# A minibinder for a Rap1a immunity protein domain

The target is a Rap1a immunity protein domain-containing protein from Hyphomicrobiaceae.

Target sequence: MLSRKALALASLCTIVCAQASSADEAFKSSKFLTYPVDSQKSYIGSSVMMAGVIAARNAPQQARCIDDWSAKNSSASYPTVVEAMRRFPDHHPTGVIIAVLQKACGSFDYVRK

Starting binder sequence: NLAWLRRNRSKLKKNRKSLSQILESENVPEEMKKIAKAFKKVFEFLEELAEELEEDEDMSEEELEELDEQVQEFIREVINEILDGQLQ

Folding the sequences together gives this model.
Amino acid sequence: MLSRKALALASLCTIVCAQASSADEAFKSSKFLTYPVDSQKSYIGSSVMMAGVIAARNAPQQARCIDDWSAKNSSASYPTVVEAMRRFPDHHPTGVIIAVLQKACGSFDYVRK
Amino acid sequence: NLAWLRRNRSKLKKNRKSLSQILESENVPEEMKKIAKAFKKVFEFLEELAEELEEDEDMSEEELEELDEQVQEFIREVINEILDGQLQ
């Protein structure tokens, strides 16, 4: 039986899908790097944590790698990610983040069919 | 899985608070705020779930697995939507 928390999650899913479908081409890595550094760090950290949630179910060893990677990189504001964003200025920032994590901690192929 | 939730509970709270900073910033684009808002709501839900699981230990293993599957499916959809927007 689903709890009240599960019903709230379903509502969140609906809200997220509606908002994410309105992608703007201006949101790319070169633009992302012009935003406040604290905002960059928060976005990168949250994206990494989302990837960890997915990995926790599908690849627990990968999830631990991501947790360790995050602990090592967060204090310096994720320099590996920022450098990758400079190399791929026309890519979406979250895609660059995921690519960096895949190189460090293995593929997320189980997410995308 | 539930072990991940327990291991990362404090980080969820920290990241949720950091996302509020993005949402209050005037210097970031609406697209970034939309995604940050979605992340924040997910982290709020996961924090509440982790709290409830620690306090309510009579939840069955089947109920916990079903909740875990729904959380994973939701996060997967969010990540895929973002990745599809990036892979032109």
């Amino acid at each position: 039986m689903l709890s009240r928390k599960a019903l709230a999650l379903a509502s969140l899913c609906t809200i997220v899908c509606a908002q994410a479908s309105s992608a703007d081409e201006a949101f790319k890595s070169s633009k992302f790097l012009t935003y406040p550094v604290d905002s960059q760090k928060s976005y990168i950290g949250s994206s990494v944590m989302m990837a960890g949630v997915i990995a926790a179910r599908n690849a627990p060893q990968q999830a631990r790698c991501i947790d360790d990677w995050s602990a090592k990189n967060s204090s310096a504001s994720y320099p590996t990610v920022v450098e990758a964003m400079r190399r791929f200025p026309d890519h979406h920032p979250t895609g660059v983040i995921i690519a960096v994590l895949q190189k460090a901690c293995g593929s997320f192929d189980y997410v995308r069919k | 899985n539930l072990a991940w939730l327990r291991r990362n509970r404090s980080k969820l709270k920290k990241n949720r608070k950091s996302l509020s900073q993005i949402l209050e910033s005037e210097n970031v684009p609406e697209e970034m705020k939309k995604i940050a808002k979605a992340f924040k709501k997910v982290f709020e839900f996961l924090e509440e779930l982790a709290e409830e699981l620690e306090e309510d230990e009579d939840m069955s293993e089947e109920e916990l697995e079903e909740l875990d599957e729904q959380v994973q499916e939701f996060i997967r959809e969010v990540i895929n939507e973002i990745l599809d927007g990036q892979l032109q």

Every structure and every statement about binding here comes from computation, not measurement.

## The binder's second helix and chain ends

The first mutant has methionine in place of Asn1, leucine in place of Ser18 and methionine in place of Phe39, and its predicted hold on the target is tighter than the starting binder's. Met1 rests against target Ala56, which asparagine only grazed, while Leu18, like serine, just brushes target Ser42. In helix 2, Met39 keeps phenylalanine's contacts with target Ser46, Ser47 and Met50 and adds Tyr43. A flexible, greasy chain may fit there better than a rigid ring, but no single change can take the credit. All three carry forward.

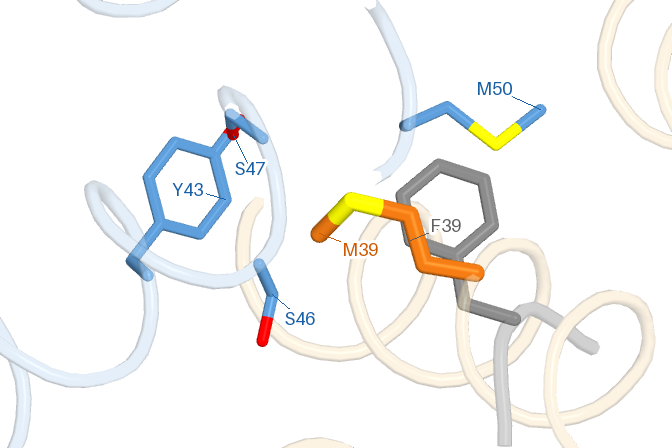
Methionine in place of Phe39 beside target Tyr43, Ser46, Ser47 and Met50, with the old side chain gray, the new one orange and target residues blue. These views use one predicted model apiece and draw its polar contacts as dashes; the text goes by what most predictions agree on, which may be fewer bonds.

Taken alone, glutamate in place of Leu87 is predicted to bind about as tightly as the best design so far. Neither side chain makes lasting contact from this spot in the binder's tail, which probably explains the indifference. Leucine stays.

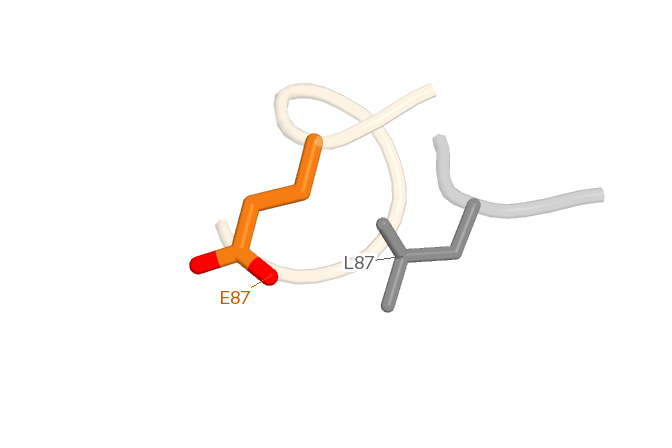
Glutamate in place of Leu87, with no target residue near enough to draw.

Aspartate in place of both Met1 and Arg7, phenylalanine in place of Ile79 and tryptophan in place of Leu87 together leave predicted binding about as it is. The new rings find nonpolar partners: Phe79 meets target Ile54, Ile98, Phe108 and Val111, and Trp87 meets target His91, Gly95, Val96 and Ala99. But both aspartates lose their predecessors' contacts, and as the binder shifts, its Trp4 leaves target Met49, Gly52 and Val53. Gains and losses may cancel, and none of these changes is kept.

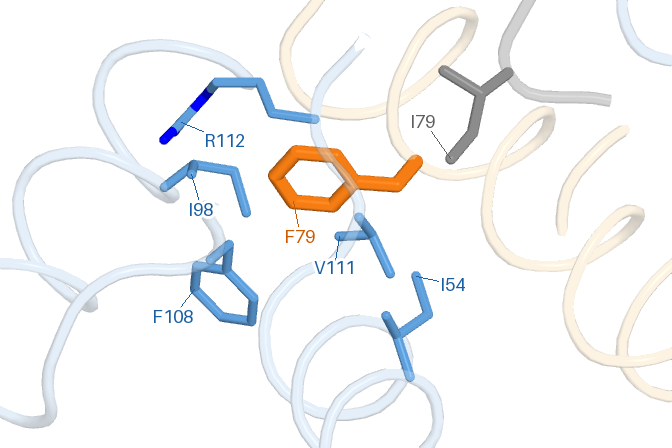
Phenylalanine in place of Ile79, with target Ile54, Ile98, Phe108, Val111 and Arg112.

## The face around target Met49 and Met50

For isoleucine in place of Trp4, predicted binding moves sharply downward, with no reliable bound arrangement. In helix 1, tryptophan covers target Met49, Gly52, Val53 and Ala56 and hydrogen-bonds to the Gly52 backbone. Glycine and alanine leave room for a broad ring, and isoleucine offers neither that breadth nor a hydrogen-bond donor in its side chain. Trp4 stays, apparently as an anchor.

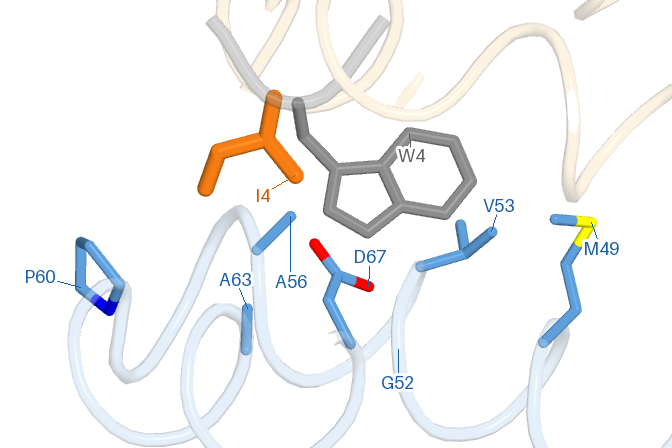
Isoleucine in place of Trp4, laid onto the earlier complex near target Met49, Gly52, Val53 and Ala56.

With tyrosine in place of Arg7, the target is expected to be bound about as well as by the best design so far. Arginine forms a salt bridge with target Asp67 but also lies near the like charge of target Arg64. Tyrosine simply leans on Asp67, so giving up both attraction and repulsion may be an even trade. Arginine is retained.

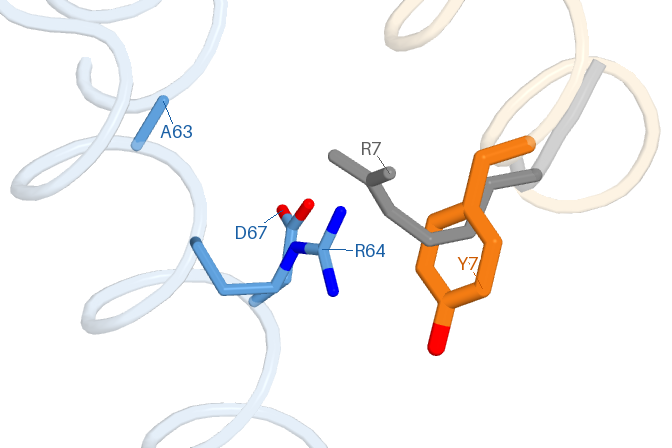
Tyrosine in place of Arg7, with target Ala63, Arg64 and Asp67.

Asparagine in place of Met39 loosens the predicted hold. Of methionine's partners, only target Met50 remains, and binder Ile22, Asn27 and Ile35 lose contacts too. A short, polar side chain seems unable to fill the space that methionine or phenylalanine occupies. Met39 stays.

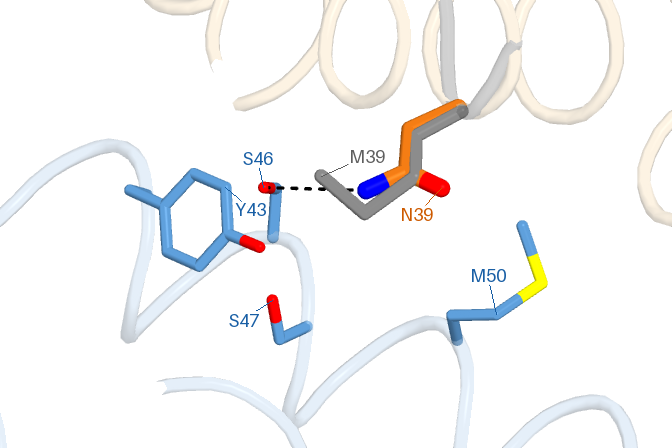
Asparagine in place of Met39, with target Tyr43, Ser46, Ser47 and Met50.

By itself, histidine in place of Asn15 is predicted to bind more tightly than the best design so far. This helix 1 position keeps its hydrogen bond to target Ser46 and its contact with target Met49, while the ring also lies against target Gly45 and Ser46. Histidine probably suits the site by adding a flat surface without sacrificing the polar interaction. His15 carries forward.

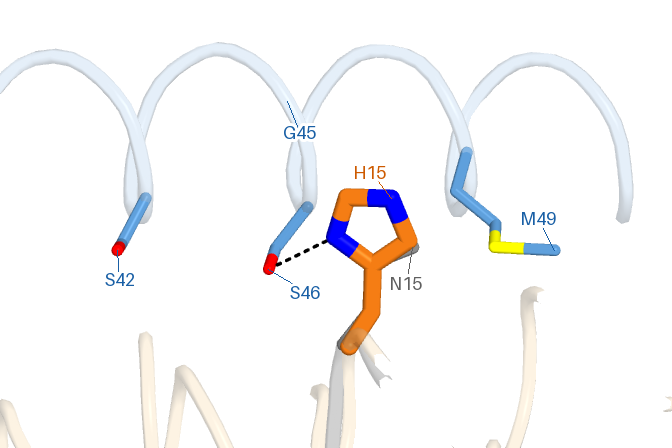
Histidine in place of Asn15, with target Ser42, Gly45, Ser46 and Met49.

What phenylalanine in place of Met1 does to predicted binding is weaken it. Both residues touch target Ala56 and Arg57, but the hydrogen bond from binder Asn8 to target Asp67 disappears. The stiffer ring may nudge helix 1, though its own contacts do not explain the result. Met1 remains.

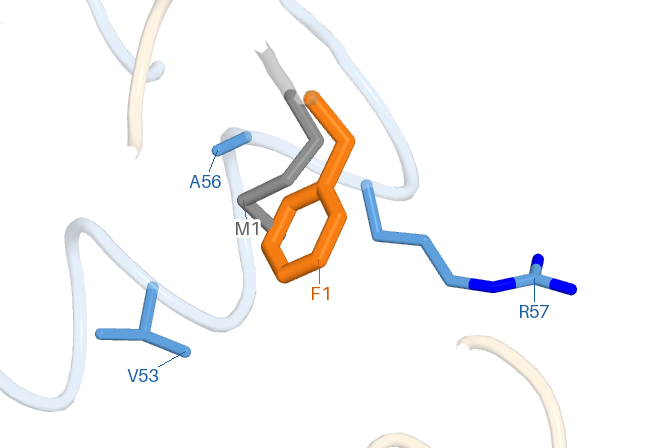
Phenylalanine in place of Met1, with target Val53, Ala56 and Arg57.

Methionine in place of Val42 moves predicted binding in neither direction. The longer side chain reaches from helix 2 to target Val53 as well as Met50, and binder Val78 also meets target Met50. Extra contact does not always bring a benefit, and valine is kept.

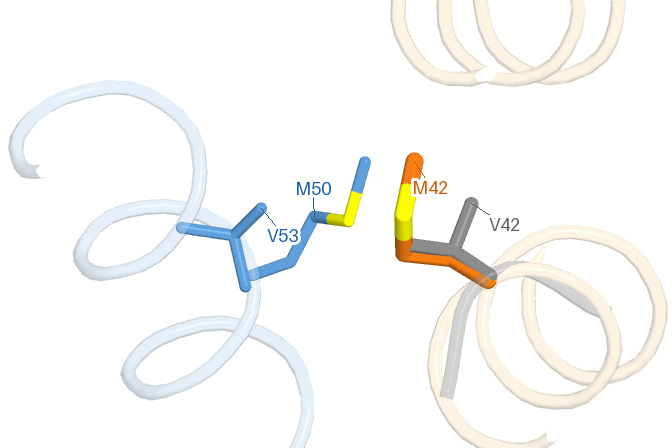
Methionine in place of Val42, with target Met50 and Val53.

## The binder's third helix and tail

With lysine in place of Ile75, the target is expected to be bound better than before. Isoleucine only skims target Met50 and Val53, whereas lysine lies against target Val111 and hydrogen-bonds to its backbone. The binder also resettles: its Leu64, Val71 and Phe74 meet target Arg57, Ile54 and Met50, respectively, while its Gln72 leaves that arginine. The gain may owe as much to this new seating as to the lysine's own bond. Lys75 carries forward.

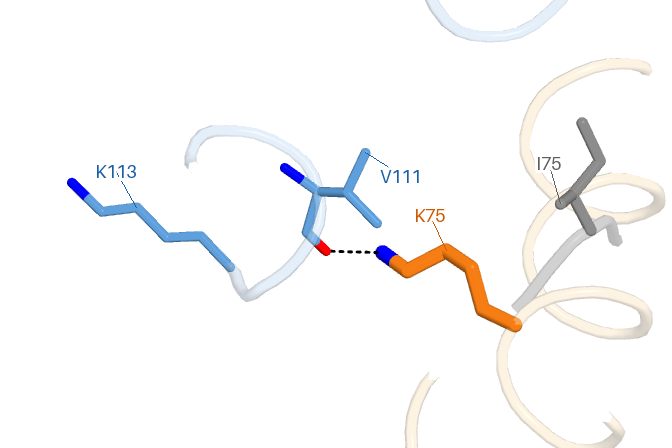
Lysine in place of Ile75, with target Val111 and Lys113.

Tyrosine in place of Gln88 leaves the predicted hold about as it was. Glutamine at the binder's tip grazes target Arg112, and tyrosine finds no steady partner, so the ring seems to have little to offer here. It is not adopted.

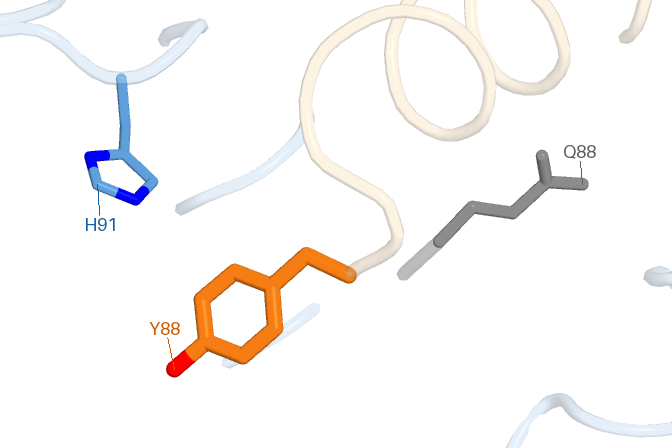
Tyrosine in place of Gln88, with target His91.

A mutant with glutamine in place of Leu64, valine in place of Phe74, glutamate in place of Ile82 and threonine in place of Gln86 is predicted to bind less tightly than the best design so far. The old residues touch target Arg57, Met50, Ile54, His92 and His91. The binder shifts and these contacts go, leaving Glu82 just brushing target Val16. Smaller or more polar side chains probably strip helix 3 of support, though the blame cannot be divided. All four are dropped.

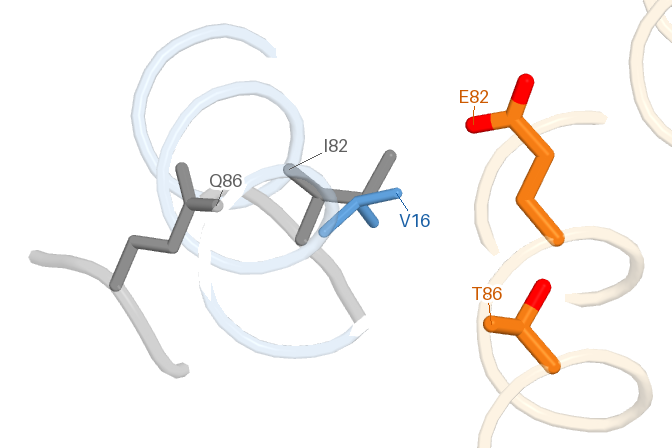
Threonine in place of Gln86 and glutamate in place of Ile82, with target Val16.

## The stretch from target Ser42 to Met50

Threonine in place of Ile22 weakens predicted binding. From helix 1, isoleucine presses on target Ser42 and Tyr43. Threonine barely reaches the serine and misses the tyrosine, and binder Leu18 also loses contact with that serine. The site appears to need isoleucine's larger nonpolar surface, so Ile22 stays.

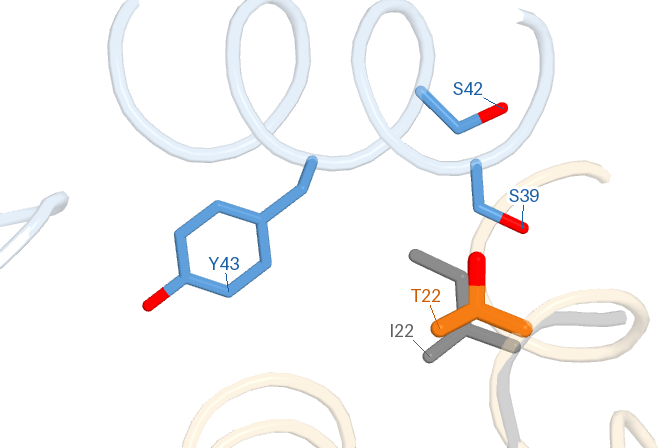
Threonine in place of Ile22, with target Ser39, Ser42 and Tyr43.

For aspartate in place of Phe43, the predicted direction is steeply downward, and no dependable complex emerges. Phenylalanine sits in helix 2 against target Ser46, Met49 and Met50. Aspartate removes the ring and would put a charge between methionines, probably at a high cost in shed water. Phe43 is retained.

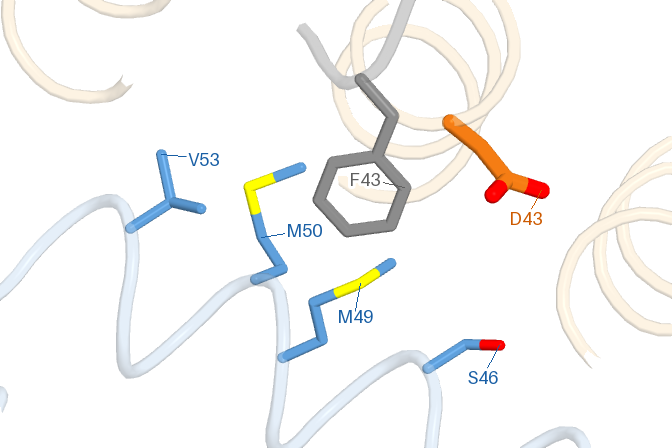
Aspartate in place of Phe43, with target Ser46, Met49, Met50 and Val53.

## The flanks, from target His92 to Asp67 and Phe27

With asparagine in place of Glu31, glutamine in place of Glu81, alanine in place of Ile82 and glutamate in place of Gln88, the target is expected to be bound better than by the best design so far. Asn31 still touches target Phe27 but gives up glutamate's hydrogen bond to target His92. As the binder shifts, Gln81 bonds to that histidine instead, Ala82 only grazes it, and Glu88 has no steady partner. The histidine's change of partner may help, but its share is unknown. All four carry forward.

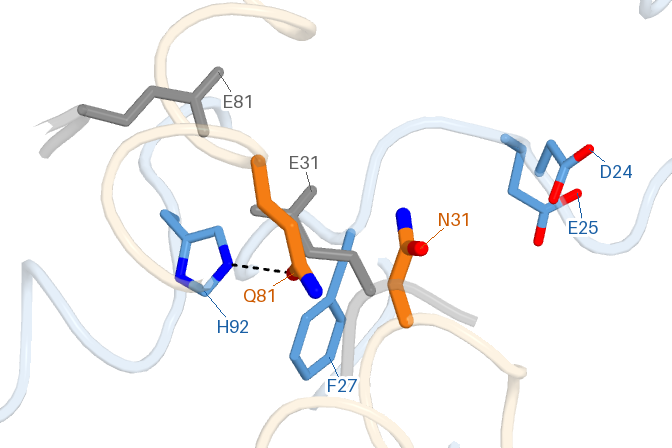
Asparagine in place of Glu31 and glutamine in place of Glu81, with target Asp24, Glu25, Phe27 and His92.

Arginine in place of Lys11, tyrosine in place of Leu18 and glutamate in place of Val78 together loosen the predicted hold. Arg11 keeps target Met49 and adds a salt bridge to target Asp67 and a hydrogen bond to target Ser70, while Tyr18 keeps target Ser42. However, Glu78 gives up valine's contact with target Thr94, the binder shifts, and its Asn8 leaves target Met49. Lost packing may outweigh the new polar bonds. None is kept.

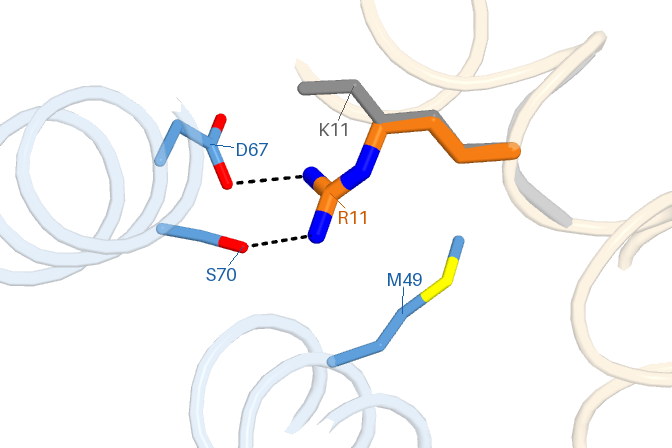
Arginine in place of Lys11, with target Met49, Asp67 and Ser70.

A mutant with alanine in place of Arg7, valine in place of Met32 and valine in place of Ala82 is predicted to bind far less tightly, with no trustworthy placement on the target. Met32 reaches from helix 2 to target Phe27, Phe32, Tyr35, Ser39 and Tyr43, a largely aromatic pocket that short, branched valine would struggle to fill. That change is the likeliest cause, since binder position 7 tolerates losing its salt bridge in other mutants and Ala82 hardly touches the target, but it is not tested alone. All three are discarded.

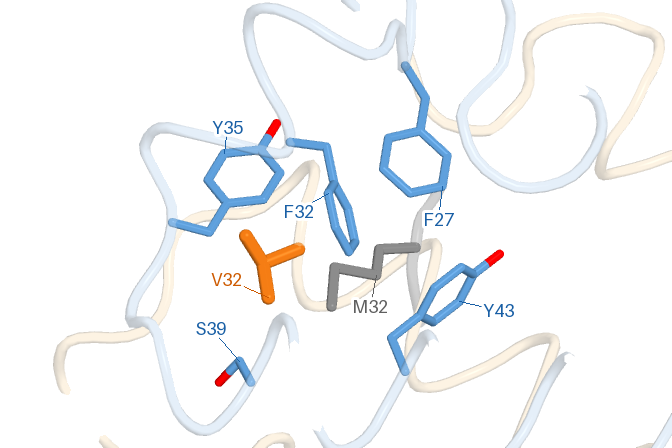
Valine in place of Met32, laid onto the earlier complex with target Phe27, Phe32, Tyr35, Ser39 and Tyr43.

## The whole interface

The best design overall carries Met1, His15, Leu18, Asn31, Met39, Lys75, Gln81, Ala82 and Glu88. It is predicted to bind far better than the starting binder, with a confidently modelled interface.

Final binder sequence: MLAWLRRNRSKLKKHRKLLSQILESENVPENMKKIAKAMKKVFEFLEELAEELEEDEDMSEEELEELDEQVQEFKREVINQALDGQLE

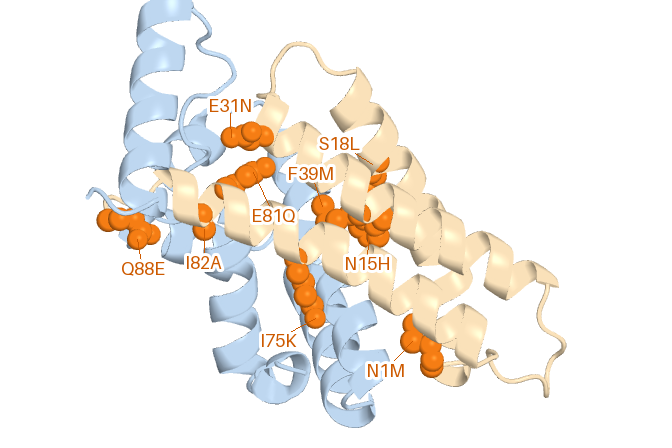
The final complex, with the target pale blue, the binder pale orange and side chains that differ from the start as orange spheres.

The predictions favor nonpolar cover along the target helix from Ser42 to Ala56. On the binder, that means tryptophan at position 4, phenylalanine at 43, and substantial greasy side chains such as Ile22 and Met39, with Met32 probably important in the aromatic pocket. Histidine at 15 combines packing with a hydrogen bond, and methionine is preferred to phenylalanine at 1.

In helix 3, the predictions favor lysine over isoleucine at 75, although its contact with target Val111 does not persist in the final model. Binder Leu64, Val71, Phe74 and Val78 supply packing there, and Gln81 bonds to target His92. Binder positions 7, 42, 87 and 88 look more forgiving. The changes to avoid are shrinking the central side chains, putting charge against the target's methionines, and giving up packing for polar bonds at the edges.